An arginine on a helix of the target, an anti-sigma factor from Actinomycetota, lies where the heavy and light chains of an antibody Fv both reach it. The structures described here are computed, and every effect on binding is a prediction drawn from them, not a measurement.

Target sequence: MSDRISLTIPARAQYTGVATLVLGGIGSRLDLPYERMDDLQLAVLSVLESGAEQEITVEVEAVAGQLRVSLGPLAEGSGSSQGLGRVLDPLVDSFESVQRGGREWLELELSC

Starting Fv: VH: EVQLVQSGAEVKKPGASVKVSCKASGYIFLIYTIHWVRQAPGQGLEWIGGISPLRRKTYYRRKFQGRVTMTADTSTSTVYMELSSLRSEDTAVYYCARNIFGRPGIIDALHYWGQGTLVTVSS VL: DVQVTQSPSSLSASVGDRVTITCRSSQSLQDIFGISLLSWYLHKPGKAPQLLIYDASNRFSGVPDRFSGSGSGTDFTLTISSLQPEDFATYYCLQGYTIPATFGQGTKVEIK

Modelled complex:
Amino acid sequence: MSDRISLTIPARAQYTGVATLVLGGIGSRLDLPYERMDDLQLAVLSVLESGAEQEITVEVEAVAGQLRVSLGPLAEGSGSSQGLGRVLDPLVDSFESVQRGGREWLELELSC
Amino acid sequence: EVQLVQSGAEVKKPGASVKVSCKASGYIFLIYTIHWVRQAPGQGLEWIGGISPLRRKTYYRRKFQGRVTMTADTSTSTVYMELSSLRSEDTAVYYCARNIFGRPGIIDALHYWGQGTLVTVSS
Amino acid sequence: DVQVTQSPSSLSASVGDRVTITCRSSQSLQDIFGISLLSWYLHKPGKAPQLLIYDASNRFSGVPDRFSGSGSGTDFTLTISSLQPEDFATYYCLQGYTIPATFGQGTKVEIK
Repeated sequence: MSDRISLTIPARAQYTGVATLVLGGIGSRLDLPYERMDDLQLAVLSVLESGAEQEITVEVEAVAGQLRVSLGPLAEGSGSSQGLGRVLDPLVDSFESVQRGGREWLELELSC
Repeated sequence: EVQLVQSGAEVKKPGASVKVSCKASGYIFLIYTIHWVRQAPGQGLEWIGGISPLRRKTYYRRKFQGRVTMTADTSTSTVYMELSSLRSEDTAVYYCARNIFGRPGIIDALHYWGQGTLVTVSS
Repeated sequence: DVQVTQSPSSLSASVGDRVTITCRSSQSLQDIFGISLLSWYLHKPGKAPQLLIYDASNRFSGVPDRFSGSGSGTDFTLTISSLQPEDFATYYCLQGYTIPATFGQGTKVEIK
């Protein structure tokens, strides 16, 4: 069984502190270097700002030396915006917009 | 609405220090770099430095290195620029500005600006 | 450090004139995606600078279509196709490709 952690928060600026705290805990549990943890936090916050509507769910799973992060649901088209791509490209190994339940989600991969 | 609101005008003597604040609102403070730009009377715009709040990483133009300190307070969403050992040529309007994209080490463009803070250095 | 040189330093023009301002960089500003990280600003006394153009040629939202940017790599041009009364100001280019970021020295556009 893969070890998966899921967090759902309201997509509001006052909850970004909760998001960074939880992501810090996840990164610590997975022994991420501080710089890599900052990259994870920045990537997740950038996606939240770009496309989250009412709520955002963050799903984190460690698989074969990589960290997989799924974020959604997002406003349609926001996961493929050029502005977000320019931000994510230096932070993560790869990212992809996918559909889940008729809603856009963004999947990130980071090396551990 | 993105807003940057700066502290008020300051009058200083040579050799003193000044600390200008820039309070940010309307966006996720942690993900955007804040840059400081000044204009002395009759002069052009001059980039001083910038700060990434999440990483607390600072970038300074060499001529200000050793005299400038930029800090961020995430609890108040406020950036500070402190300039020490002031000289008369430091008389200028000081602006904070935000990069349009949330990536460090690069300025894509500066769209969101504070109203400016006049710092006057006179004997 | 990257040097950025604007030309001319000042000009006089009439309403309706076509105005051209150039900006030259001492090194290429083009990133790995082919995007030149140069932006243009309008600045009036007592006001903050106003973004006109980013990525060398992209007009920022709300900027009138008489403003256009062109060029790539090291040579860039701002064009005002038909000068309006509100366009009398000082114009700056900014390279943001490499830190320290560098403004051009400015071009003052005055009414004739």

Binder residues carry H: for the heavy chain or L: for the light chain, and target residues have no prefix. Numbering runs sequentially along each chain and follows no antibody scheme.

The arginine is R86. In the starting design it forms salt bridges with H:D108 and L:D55, with H:F101 and H:R103 alongside. CDR-H1 and CDR-H2 cover another patch, mainly the helical stretch from D38 to E49. Each variant is made from the baseline, meaning the best design so far, and compared with it.

## Variant 1: H:D108Q

H:D108 in CDR-H3 pairs its negative charge with R86, and glutamine replaces it with a longer, neutral amide. Gain, loss or no change from H:D108Q?

Result: A large predicted loss. The model cannot place the Fv on the target with confidence, so there are no new contacts to read. Losing the salt bridge is probably part of the cause.

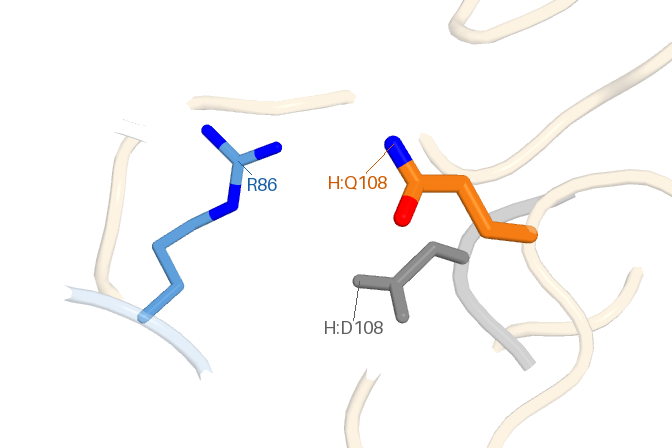
The H:D108Q site with target R86, showing the old side chain in gray, the new one in orange and the target residue in blue. The close-ups each come from a single predicted structure, whose polar contacts are dashed; some don't hold up in repeat predictions, and the text doesn't count them.

## Variant 2: H:D108A

Alanine cuts the same partner of R86 down to a methyl group. Does H:D108A help or hurt?

Result: It hurts predicted binding, though less than glutamine does. H:A108 only grazes R86, while H:F101 gains contact with V87 and L:I35 with R86. Both neutral replacements fall short, which suggests that the charge matters and that nearby packing cannot stand in for it.

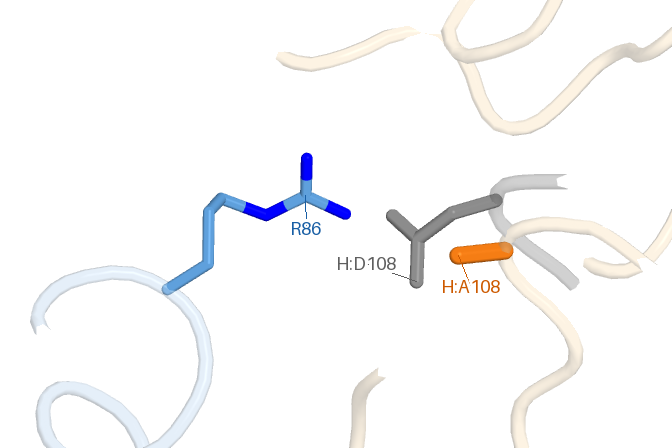
H:D108A beside target R86.

## Variant 3: H:F101A

The ring of H:F101 in CDR-H3 rests against G83 and R86. What's the verdict on removing it with H:F101A?

Result: Unfavourable, with much weaker binding expected. No reliable bound arrangement emerges. A glycine such as G83 leaves room on a helix surface for a partner's side chain, and alanine is probably too short to fill it.

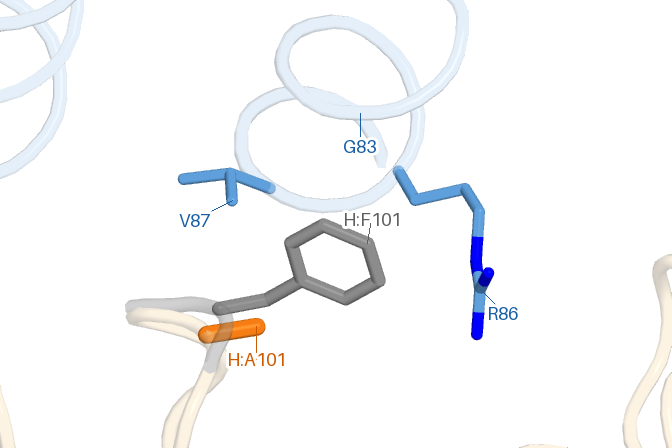
H:F101A with target G83, R86 and V87.

## Variant 4: H:L54N

H:L54 in CDR-H2 lies against L42, and asparagine is similar in size but polar. Claim: the H:L54N variant is a better predicted binder than the baseline. Agree or disagree?

Result: Disagree; it is predicted to bind worse. H:N54 still touches L42, and L:F33 and L:I35 now meet R86. An amide is probably a poor partner for a leucine, since it sheds water without gaining a hydrogen bond from that side chain.

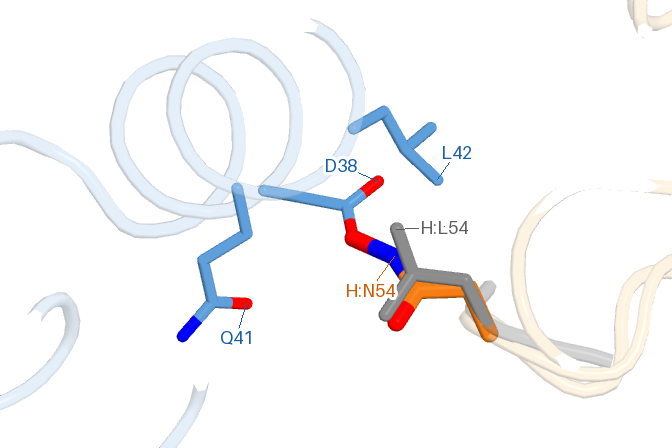
H:L54N near target D38, Q41 and L42.

## Variant 5: H:G102F

H:G102 in CDR-H3 makes only glancing contact with L42 and V87, and phenylalanine adds a large ring there. Is H:G102F a gain, a loss or no change?

Result: A loss, and the computed drop is steep. The complex is too uncertain to interpret. There may be no room for the ring, or the loop may need a backbone shape that glycine adopts most easily.

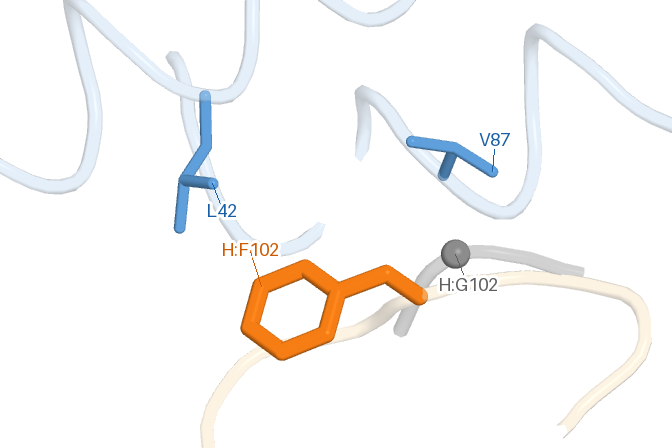
H:G102F with target L42 and V87.

## Variant 6: H:Y32F

H:Y32 in CDR-H1 leans on E49 and hydrogen bonds to it. Does dropping the hydroxyl with H:Y32F help or hurt?

Result: It hurts, according to the model. The ring stays against E49 and L:I35 picks up contact with R86, but the hydrogen bond is gone. That bond to a charged carboxylate is the likeliest source of tyrosine's advantage.

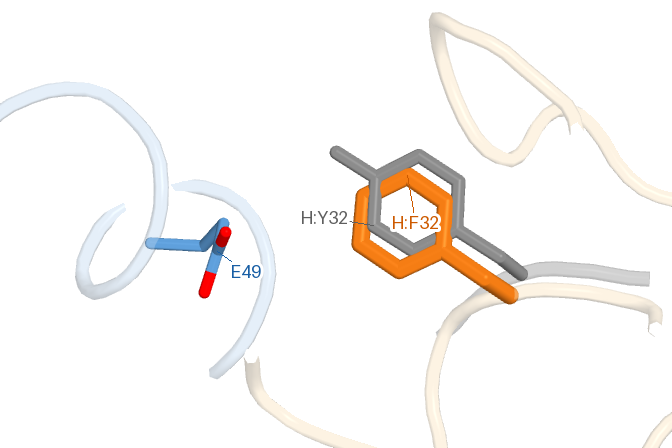
H:Y32F next to target E49.

## Variant 7: H:I31Y

H:I31 in CDR-H1 nestles among L42, L45, S46 and E49. What's the verdict on the much bulkier H:I31Y?

Result: Strongly unfavourable, with far weaker predicted binding. The Fv has no dependable placement on the target. Isoleucine already fits closely against this helix, so tyrosine plausibly crowds it.

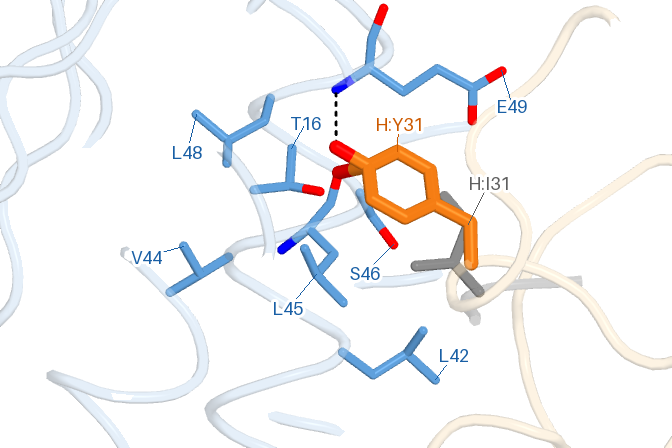
H:I31Y among target residues including L42, L45, S46 and E49.

## Variant 8: H:S52F

H:S52 in CDR-H2 is small and polar and has no consistent contact with the target. Claim: the H:S52F variant is expected to bind better than the baseline. Agree or disagree?

Result: Agree, its modelled binding is better. H:F52 reaches L42, probably covering nonpolar surface that serine is too short to use. The mutation is carried forward into the new baseline.

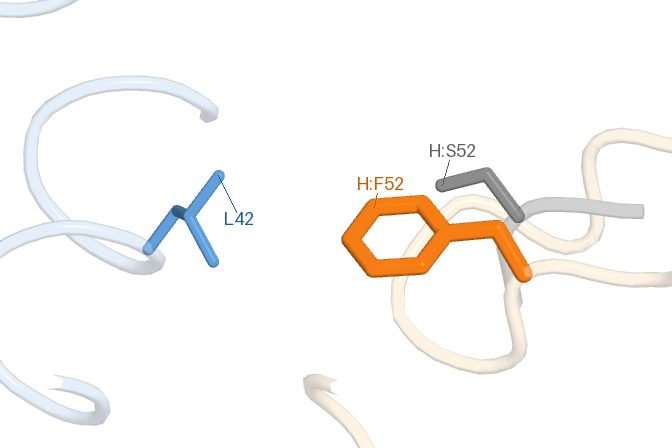
H:S52F beside target L42.

## Variant 9: L:D55Y

L:D55 in CDR-L2 supplies the light chain's salt bridge to R86, and tyrosine swaps the acid for a neutral ring. Gain, loss or no change from L:D55Y?

Result: A predicted loss. L:Y55 lies against R86 without the charge pairing, and H:F101 loses its contact with that arginine. As at H:D108, R86 seems to prefer an acidic partner.

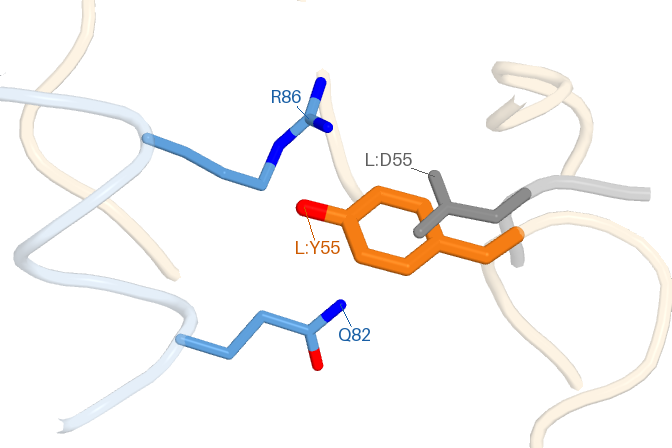
L:D55Y with target Q82 and R86.

## Variant 10: H:R103Y

H:R103 in CDR-H3 touches R86 and V87, bringing its positive charge close to that of R86. Does the uncharged H:R103Y help or hurt?

Result: It hurts badly in the prediction. H:Y103 contacts V87 and P90, but neither it nor H:F101 now rests against R86. Disturbed packing around R86 may outweigh any relief from charge repulsion, although the contacts do not fully explain so large a drop.

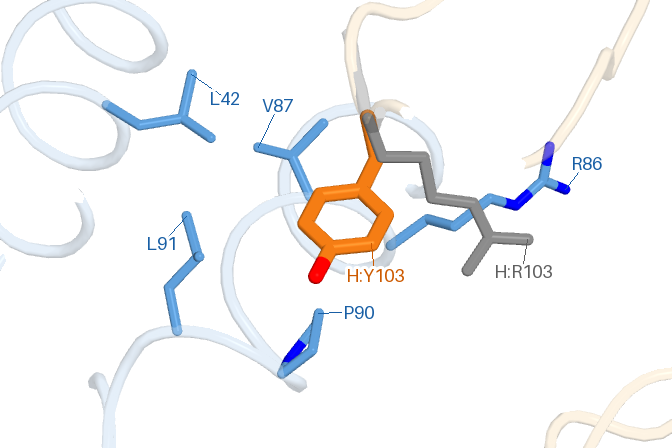
H:R103Y with target residues including R86, V87 and P90.

## Variant 11: H:I28L

In the baseline, H:I28 of CDR-H1 sits against T16, L48 and E49 and makes a backbone hydrogen bond to E49. What's the verdict on H:I28L, which only moves the side chain's branch point?

Result: Unfavourable, with weaker computed binding. H:L28 keeps the hydrogen bond and its contacts with T16 and E49, but trades L48 for A13. Since size and greasiness hardly change, isoleucine's shape probably suits this spot better.

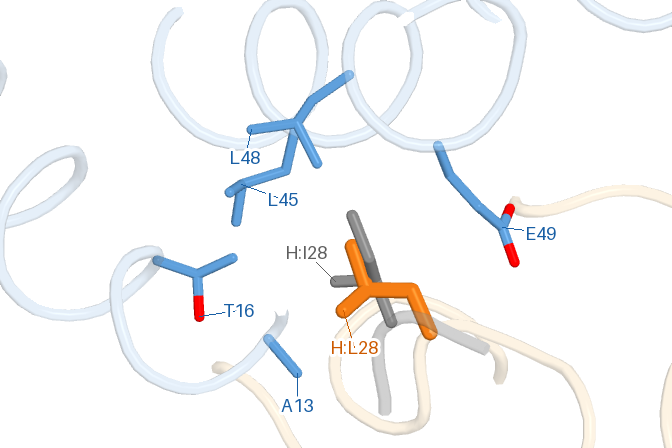
H:I28L with target residues including A13, T16, L48 and E49.

## Variant 12: H:I31V

H:I31 spans L42, L45, S46 and E49, and valine shortens it by one carbon. Claim: the H:I31V variant beats the baseline in predicted binding. Agree or disagree?

Result: Disagree; it is expected to bind worse. H:V31 holds on to L42 and L45 but lets go of S46 and E49. With tyrosine apparently too large and valine too small, the position seems to call for a close match in size.

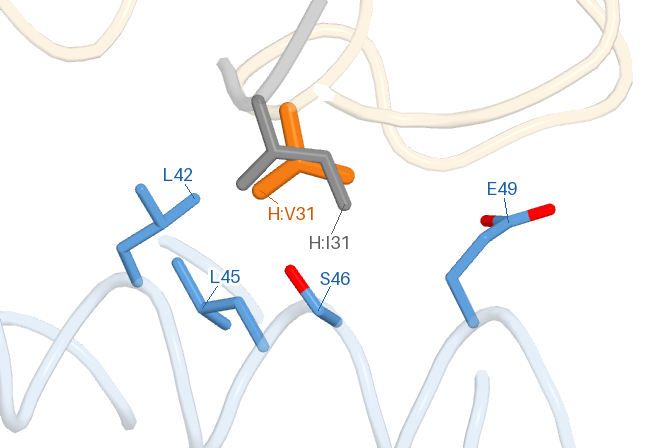
H:I31V facing target L42, L45, S46 and E49.

## Variant 13: H:L54F

H:L54 in CDR-H2 touches Q41 and L42 in the current baseline, and phenylalanine is larger but still nonpolar. Does H:L54F bring a gain, a loss or no change?

Result: A predicted gain. H:F54 keeps Q41 and L42 and extends to D38, although H:I31 loses contact with L42. Taken with the asparagine variant, this suggests that the helix rewards broad nonpolar coverage here. H:L54F joins H:S52F in the baseline.

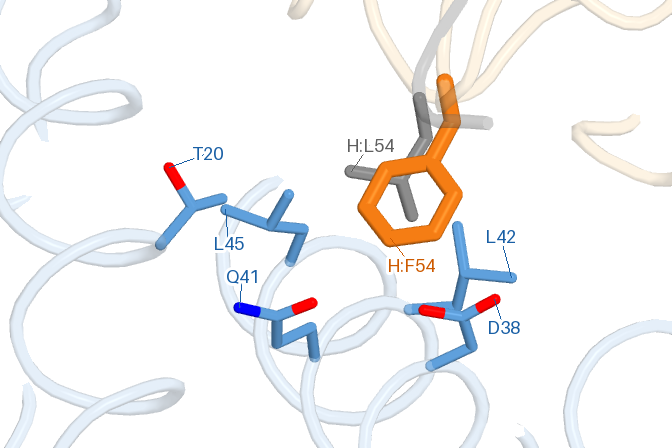
H:L54F with target residues including D38, Q41 and L42.

## Variant 14: H:F101L

H:F101 in CDR-H3 covers G83 and R86, and leucine replaces its flat ring with a branched aliphatic group. Does H:F101L help or hurt?

Result: It helps modelled binding. H:L101 retains the contacts with G83 and R86, and L:F33 now meets R86 too. Unlike alanine, leucine seems large enough for the site, and it may leave the light chain more room than phenylalanine does. The baseline takes on H:F101L as well.

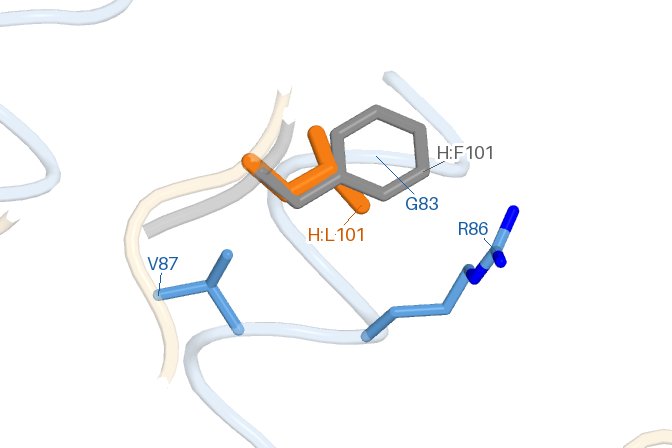
H:F101L near target G83, R86 and V87.

## Variant 15: H:Y27T

H:Y27 in CDR-H1 only brushes A13 and E49. What's the verdict on H:Y27T, which puts a small polar side chain in place of the ring?

Result: Unfavourable, with far weaker binding predicted. H:T27 hydrogen bonds to E49, H:R98 forms a salt bridge with E49, and H:I31 regains L42. Meanwhile H:R55 switches its salt bridge from D38 to D39, H:L101 loses contact with R86, and the charge of H:R103 is no longer near R86. These mixed changes do not readily explain the drop, but their spread suggests that the tyrosine helps hold the loops in position.

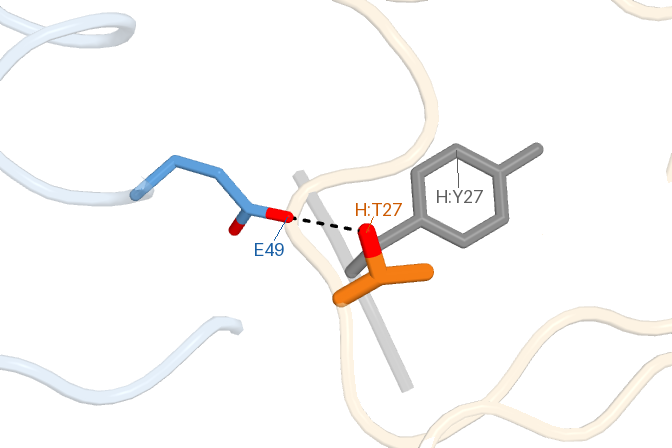
H:Y27T beside target E49.

## Variant 16: L:F33N

L:F33 in CDR-L1 lies against R86 and D89, and asparagine is smaller and polar. Claim: the L:F33N variant is a better computed binder than the baseline. Agree or disagree?

Result: Disagree; predicted binding is about equal. L:N33 keeps only a faint contact with D89, while H:R103 gains a hydrogen bond to the backbone of R86. The changes may offset each other, or the ring may contribute little. The baseline keeps L:F33.

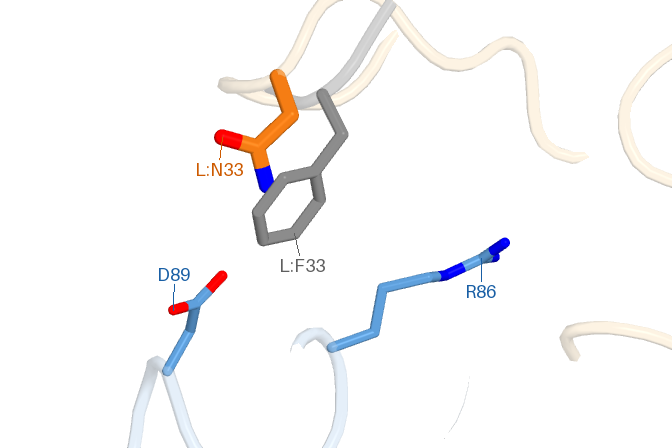
L:F33N with target R86 and D89.

## Which design ranks highest?

The best design carries H:S52F, H:L54F and H:F101L. It is predicted to bind far better than the starting Fv, and its interface is modelled with confidence.

Final Fv: VH: EVQLVQSGAEVKKPGASVKVSCKASGYIFLIYTIHWVRQAPGQGLEWIGGIFPFRRKTYYRRKFQGRVTMTADTSTSTVYMELSSLRSEDTAVYYCARNILGRPGIIDALHYWGQGTLVTVSS VL: DVQVTQSPSSLSASVGDRVTITCRSSQSLQDIFGISLLSWYLHKPGKAPQLLIYDASNRFSGVPDRFSGSGSGTDFTLTISSLQPEDFATYYCLQGYTIPATFGQGTKVEIK

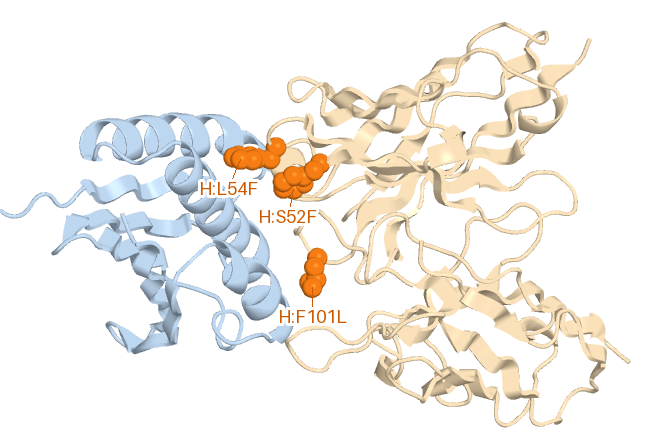
The whole final complex, with the target in pale blue, the binder in pale orange and the side chains that differ from the start as orange spheres.

## What does this target want from a binder?

Around R86, the predictions favour the acidic side chains of H:D108 and L:D55, together with a medium-sized nonpolar residue over G83. At H:101, leucine ranks above phenylalanine, and alanine far below. They also favour keeping H:G102 over a bulky ring, and H:R103 over tyrosine despite its like charge.

Along the helix from D38 to E49, they favour phenylalanines at H:52 and H:54 to cover L42 and its neighbours. Isoleucine is the preferred fit at H:28 and H:31. Tyrosine is preferred at H:32 beside E49, although the final model shows it packing there without the earlier hydrogen bond.

The changes to avoid are neutralising the acidic partners of R86, making H:54 polar, resizing H:31 and replacing H:Y27 with something small. Visible contact is an incomplete guide to what can change: in these predictions L:F33 lies against the target yet tolerates asparagine, while H:Y27 and H:G102 scarcely reach it and are best left as they are.